Designing a minibinder against a DUF86 domain-containing protein

The target is a DUF86 domain-containing protein from unclassified Planctomycetota.

Target sequence: MVNQEIITRLFSLLNQYLSELKAEQQITWDDFSKGVKFKRYIERTLQMAIEVCFDAGNHIISDEGWPEAKTNREIFVRLSEKRVISASLLEDLLQMSSFRNRVVHDYADINPEVVFGILRNHLKDFESYISEILKWIESQN

Starting binder: MSKEEIKKFIRRLKALSDRVRALRREARAGSGDDSSKKAEAFERLEDILNELIWLLKFELDIMEQ

None of these binders has been made or assayed; all structures and binding effects are predictions.

1. The first candidate combines D47R and N50V in the binder's second helix. D47 forms a salt bridge with the target's R73 and hydrogen bonds to S98 and N101, while N50 contacts Q95 and S98. The pair is predicted to be severely damaging, and no reliable complex emerges. Arginine probably repels R73, and valine has no polar side-chain group for S98, but their effects cannot be separated. The starting binder remains the template.

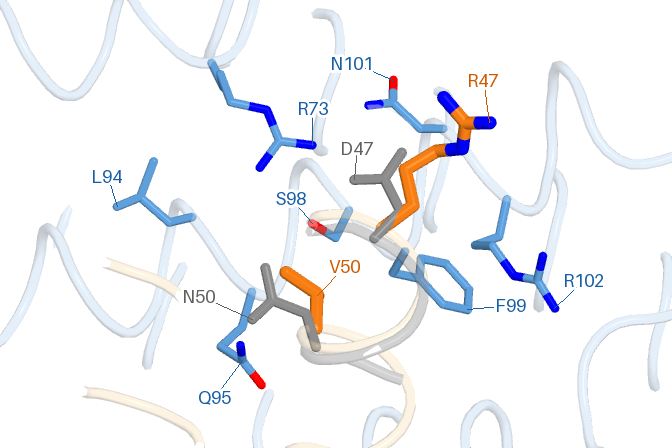
D47R and N50V, overlaid on the earlier pose near target R73, Q95, S98 and N101, with old side chains gray, new ones orange and target residues blue. In every panel, a dashed line is a polar contact in that particular model; a bond that most other predictions lack is treated as absent in the text.

2. F58H replaces a ring that rests against the target's E113 and F116. The replacement is predicted to be neutral and is not kept. Histidine touches the same residues, suggesting that a smaller, more polar ring can serve here.

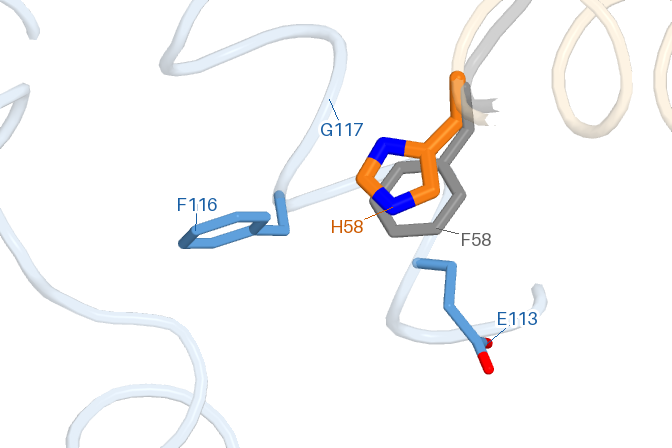
F58H beside target E113, F116 and G117.

3. E46D shortens an acid that both leans on the target's R73 and pairs with its charge. This is predicted to be harmless, and the template stays. Aspartate gives up the packing but retains the salt bridge, so charge may matter more than length.

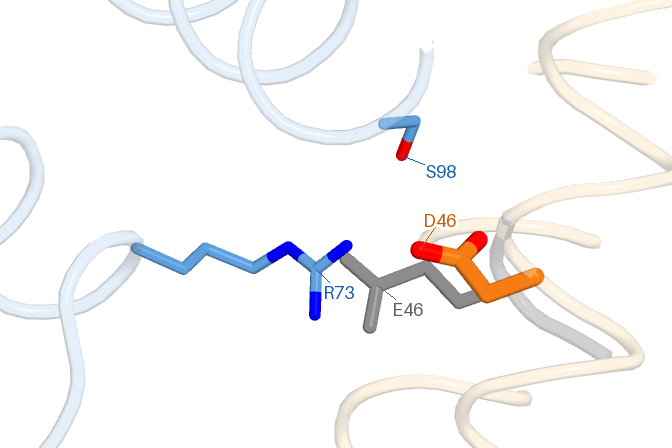
E46D with target R73 and S98.

4. In the first helix, R25N removes an arginine bridged to the target's E74 and E81. The change is predicted to be tolerated but is not adopted. Asparagine makes no lasting contact, so those bridges seem dispensable in this template.

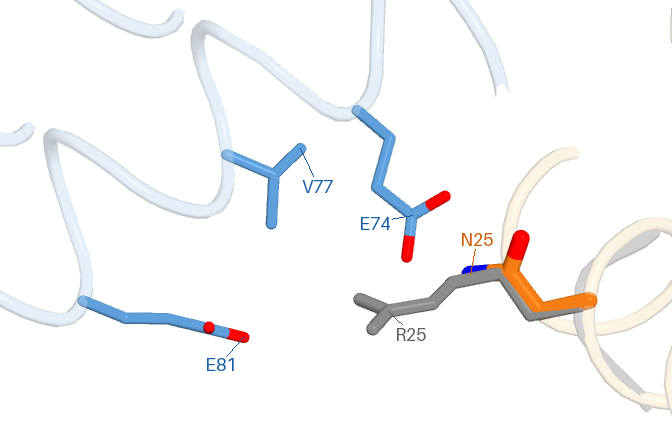
R25N near target E74, V77 and E81.

5. Next come I48D and F58Y. I48 has no stable partner, and F58 lies against the target's E113 and F116. This candidate outperforms the template in silico and takes its place. D48 forms a salt bridge with the target's R102, and Y58 extends the ring's contacts to G117. Either could account for the gain.

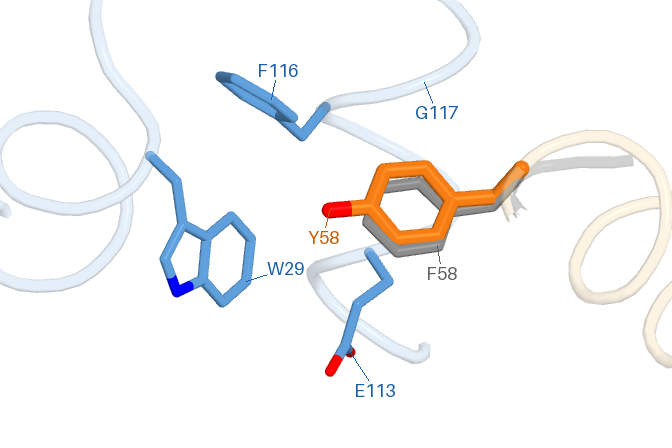
F58Y among target W29, E113, F116 and G117.

6. E51M replaces a glutamate that packs against the target's R102 and forms a salt bridge with it. The result is predicted to bind better and becomes the template. Methionine stays against R102 and also reaches F99, although binder Y58 loses touch with F116 and G117. With D48 already balancing R102, a flexible nonpolar chain probably makes better use of this spot.

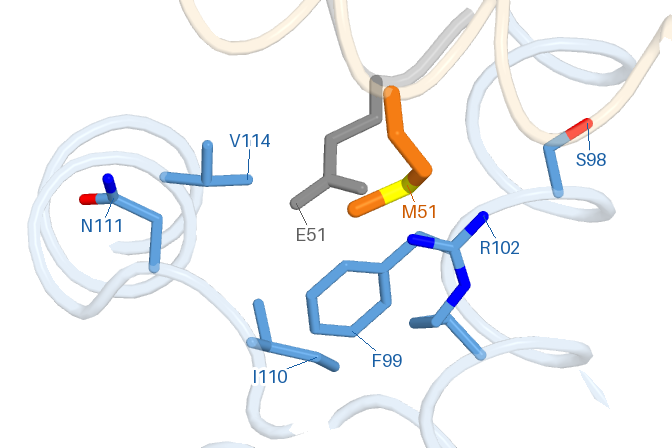
E51M with target F99, R102 and V114.

7. D47S alters the aspartate that links the target's R73, S98 and N101. It is predicted to be highly deleterious, leaving no dependable binding mode, and is dropped. Serine can hydrogen bond but is short and uncharged, which suggests that the carboxylate is an anchor.

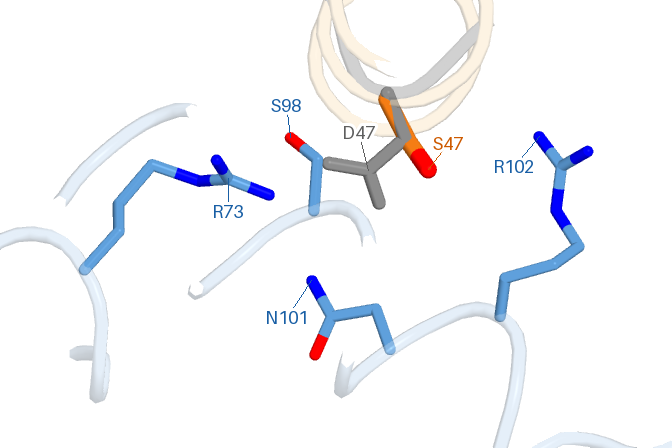
D47S, superimposed on the earlier pose, with target R73, S98 and N101.

8. This candidate pairs R24Y with E46G. R24 bridges to the target's E74 while sitting near the like-charged R73, and E46 pairs with R73. It is predicted to bind far worse and is discarded. Tyrosine only grazes the target's T71, and glycine holds no contact. The lost salt bridges are a likely cause, perhaps compounded by glycine loosening the helix, but neither replacement is isolated.

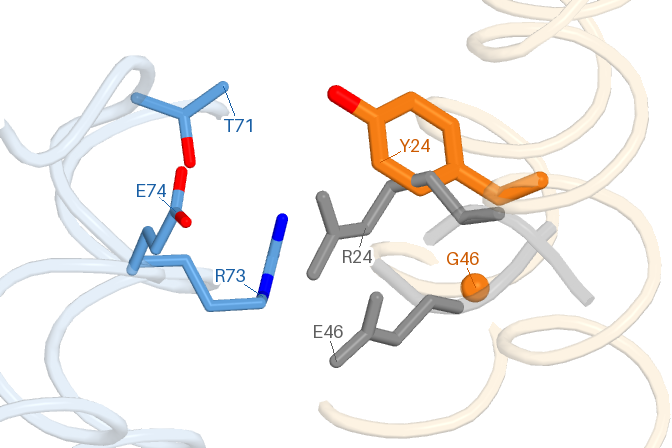
R24Y and E46G around target T71, R73 and E74.

9. I53L swaps the isoleucine resting on the target's Q95 for its isomer. The swap is predicted to be very harmful, with no convincing placement of the binder, so the template stands. Isoleucine's branching may matter to the local fit, though its modest contact does not explain so large an effect.

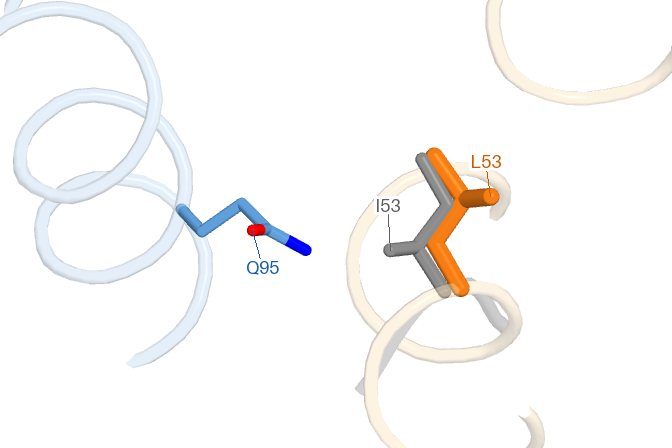
I53L next to target Q95.

10. R25S and I53G trim the side chains that meet the target's E74 and E81, and Q95, respectively. The candidate underperforms badly in silico, yields no trustworthy complex and is set aside. Since position 25 accepted asparagine earlier and position 53 did not accept leucine, I53G is the likelier cause.

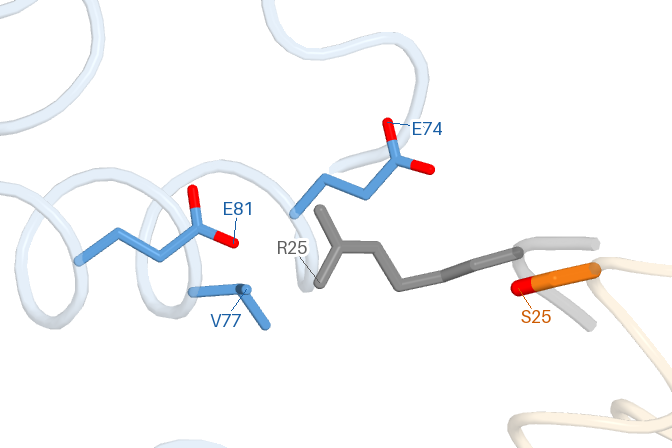
R25S facing target E74, V77 and E81.

11. E43M and Y58R replace an acid paired with the target's R73 and a ring lying on E113. Together they are predicted to be strongly damaging and are not retained. The binder's position becomes uncertain, leaving no contacts to interpret. Losing a partner for R73 could be responsible, as could losing the ring common to phenylalanine, histidine and tyrosine.

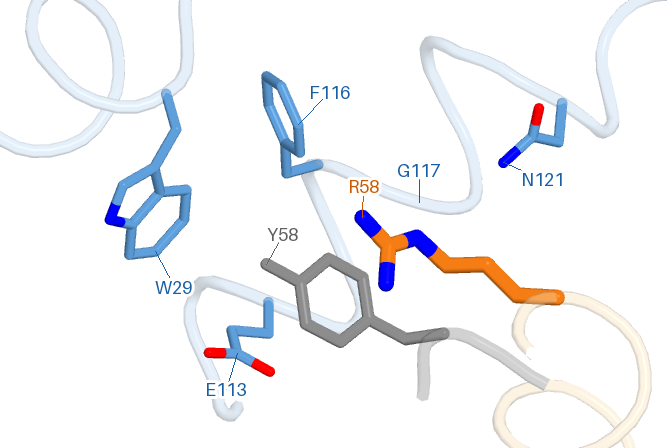
Y58R near target E113, F116 and N121.

12. R28K changes a residue with no regular partner, while D47Q revisits the acid held by the target's R73, S98 and N101. Binding is predicted to be much worse, no reliable arrangement is found, and the template is unchanged. R28K is conservative, so suspicion falls on the longer, neutral glutamine, consistent with the serine and arginine candidates at 47.

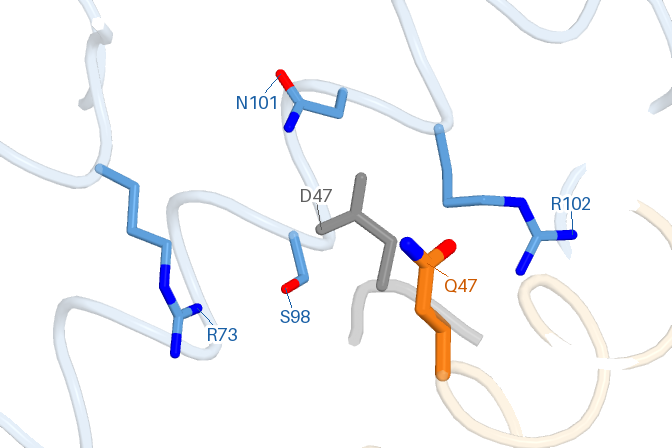
D47Q with target R73, S98, N101 and R102.

13. L16Q puts a polar side chain in the first helix, where leucine has no sustained contact with the target. It is predicted to be beneficial and is carried forward. Glutamine makes no such contact either, so the interface does not explain the improvement.

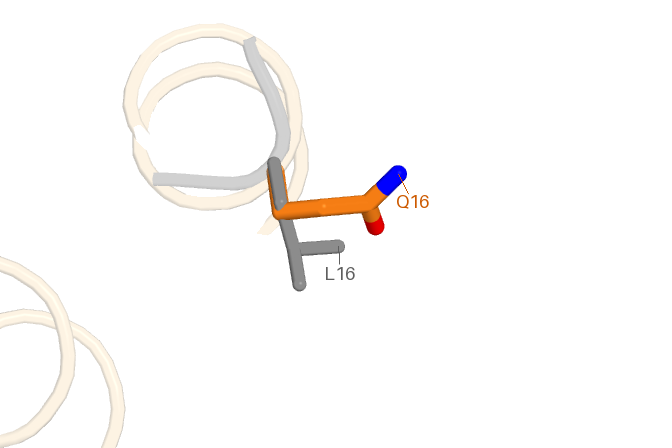
L16Q, with no target residue close enough to draw.

14. D18R and R28M also lie in the first helix. D18 has no steady partner, and R28 just brushes the target's T71. The combination is predicted to be advantageous and becomes the template. R18 settles against the target's E91, and M28 against K70 and E74, while binder R21 takes over the E91 salt bridge from K14. Removing an acid near E91 and a positive charge near K70 could each help.

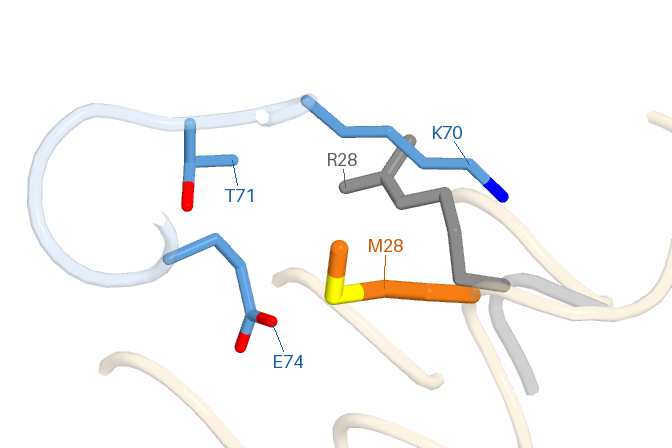
R28M beside target K70, T71 and E74.

15. K3I and E26A remove charges from the first helix at positions that do not engage the target. They are predicted to be neutral and are left out. The new residues make no lasting contacts either, which probably explains the indifference.

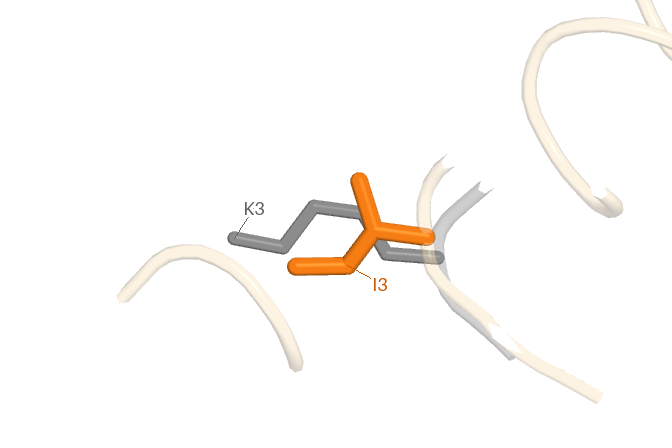
K3I, with no target residue near enough to show.

16. E46K reverses the charge of a glutamate paired with the target's R73. The reversal is predicted to be severely deleterious and is rejected. Lysine finds no partner, the binder shifts, and its R18 and R21 lose the target's E91. Repulsion from R73 is the likely cause, in keeping with aspartate being tolerated and the glycine-containing candidate faring poorly.

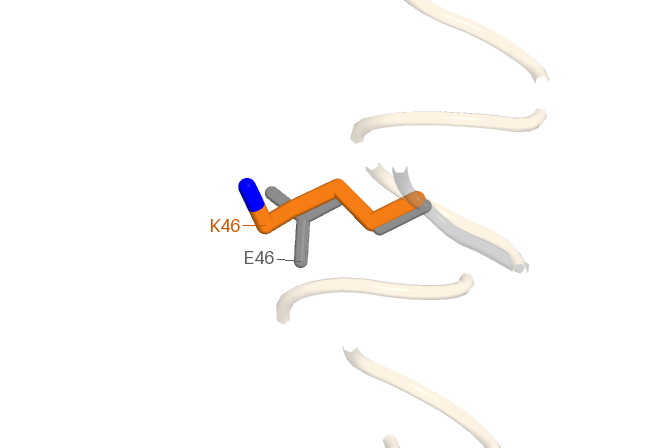
E46K, with the old binder laid onto the new pose and no target residue within drawing range.

17. R25I replaces an arginine that now packs against the target's E74 and V77 and bridges to E74 and E81, despite the nearby R78. This candidate is predicted to bind worse and is not kept. Isoleucine only skims E74. Asparagine gave up the same bridges harmlessly in an earlier template, so the cost may reflect arginine's added packing here, or a poor fit for a branched hydrophobic residue.

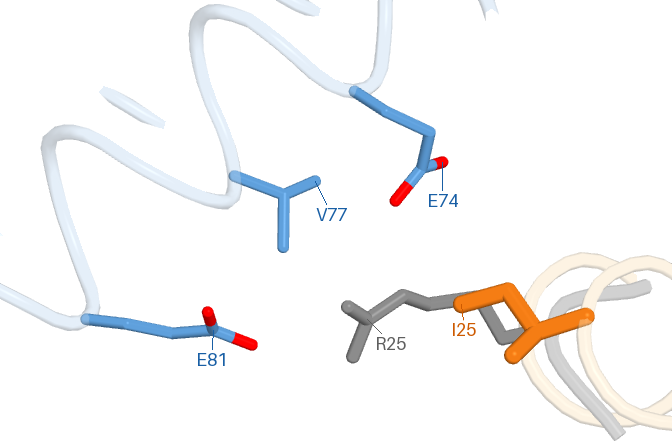
R25I opposite target E74, V77 and E81.

18. S17A changes a serine without a stable partner, and L55Y enlarges a leucine touching the target's V114. The pair is predicted to be tolerated, and the template holds. Alanine remains unengaged, while tyrosine adds contacts with N111 and E113. These may be offset by binder N50 and I53 loosening their hold on Q95.

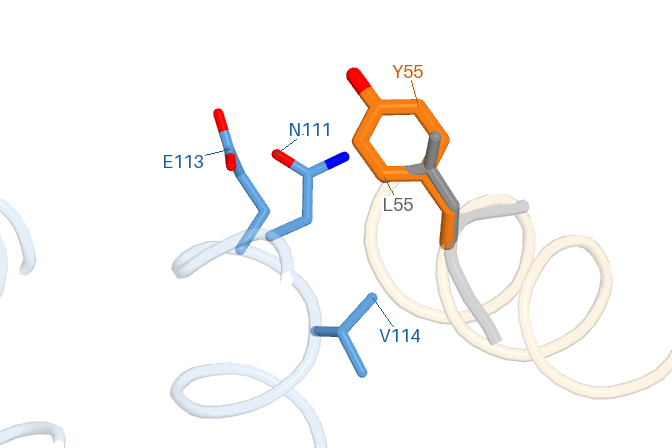
L55Y against target N111, E113 and V114.

The best design is candidate 14, which carries L16Q, D18R, R28M, I48D, E51M and F58Y. It is predicted to bind far better than the starting binder, with a confidently modelled interface.

Final binder: MSKEEIKKFIRRLKAQSRRVRALRREAMAGSGDDSSKKAEAFERLEDDLNMLIWLLKYELDIMEQ

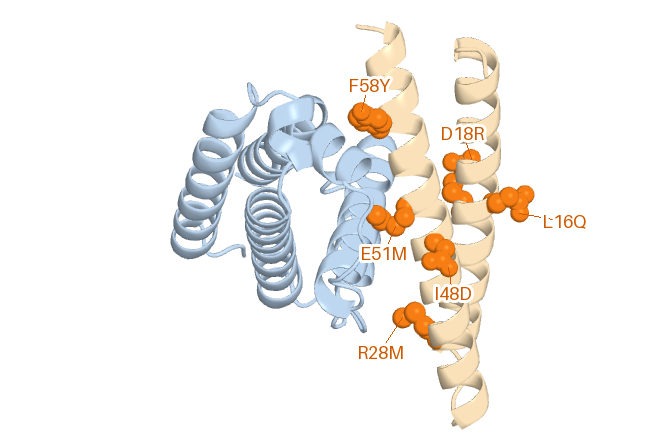
The final complex, with the target pale blue, the binder pale orange and the replaced side chains as orange spheres.

The predictions favor a second helix that presents acids to the target's arginines: E43, E46 and D47 for R73, and D48 for R102. The clearest preferences are aspartate at 47, which also hydrogen bonds to S98 and N101, and either acid at 46. Further along, they favor methionine at 51 against F99 and R102, and isoleucine at 53 against Q95. Every tolerated residue at 58 is aromatic, and 55 has room for tyrosine. Binder W54, nestled among the target's Q95, M96, V114, I118 and H122, looks central but is never varied. N50 and D61 add hydrogen bonds, though neither is tested alone.

On the first helix, the favored design offers R18 and R21 to the target's E91, R24 and R25 to the acidic patch around E74, and M28 to K70. It also keeps glutamine at 16, for reasons the contacts do not reveal. The predictions argue against neutralizing or reversing the charge at 46 or 47, against isoleucine at 25, and against even a conservative replacement at 53.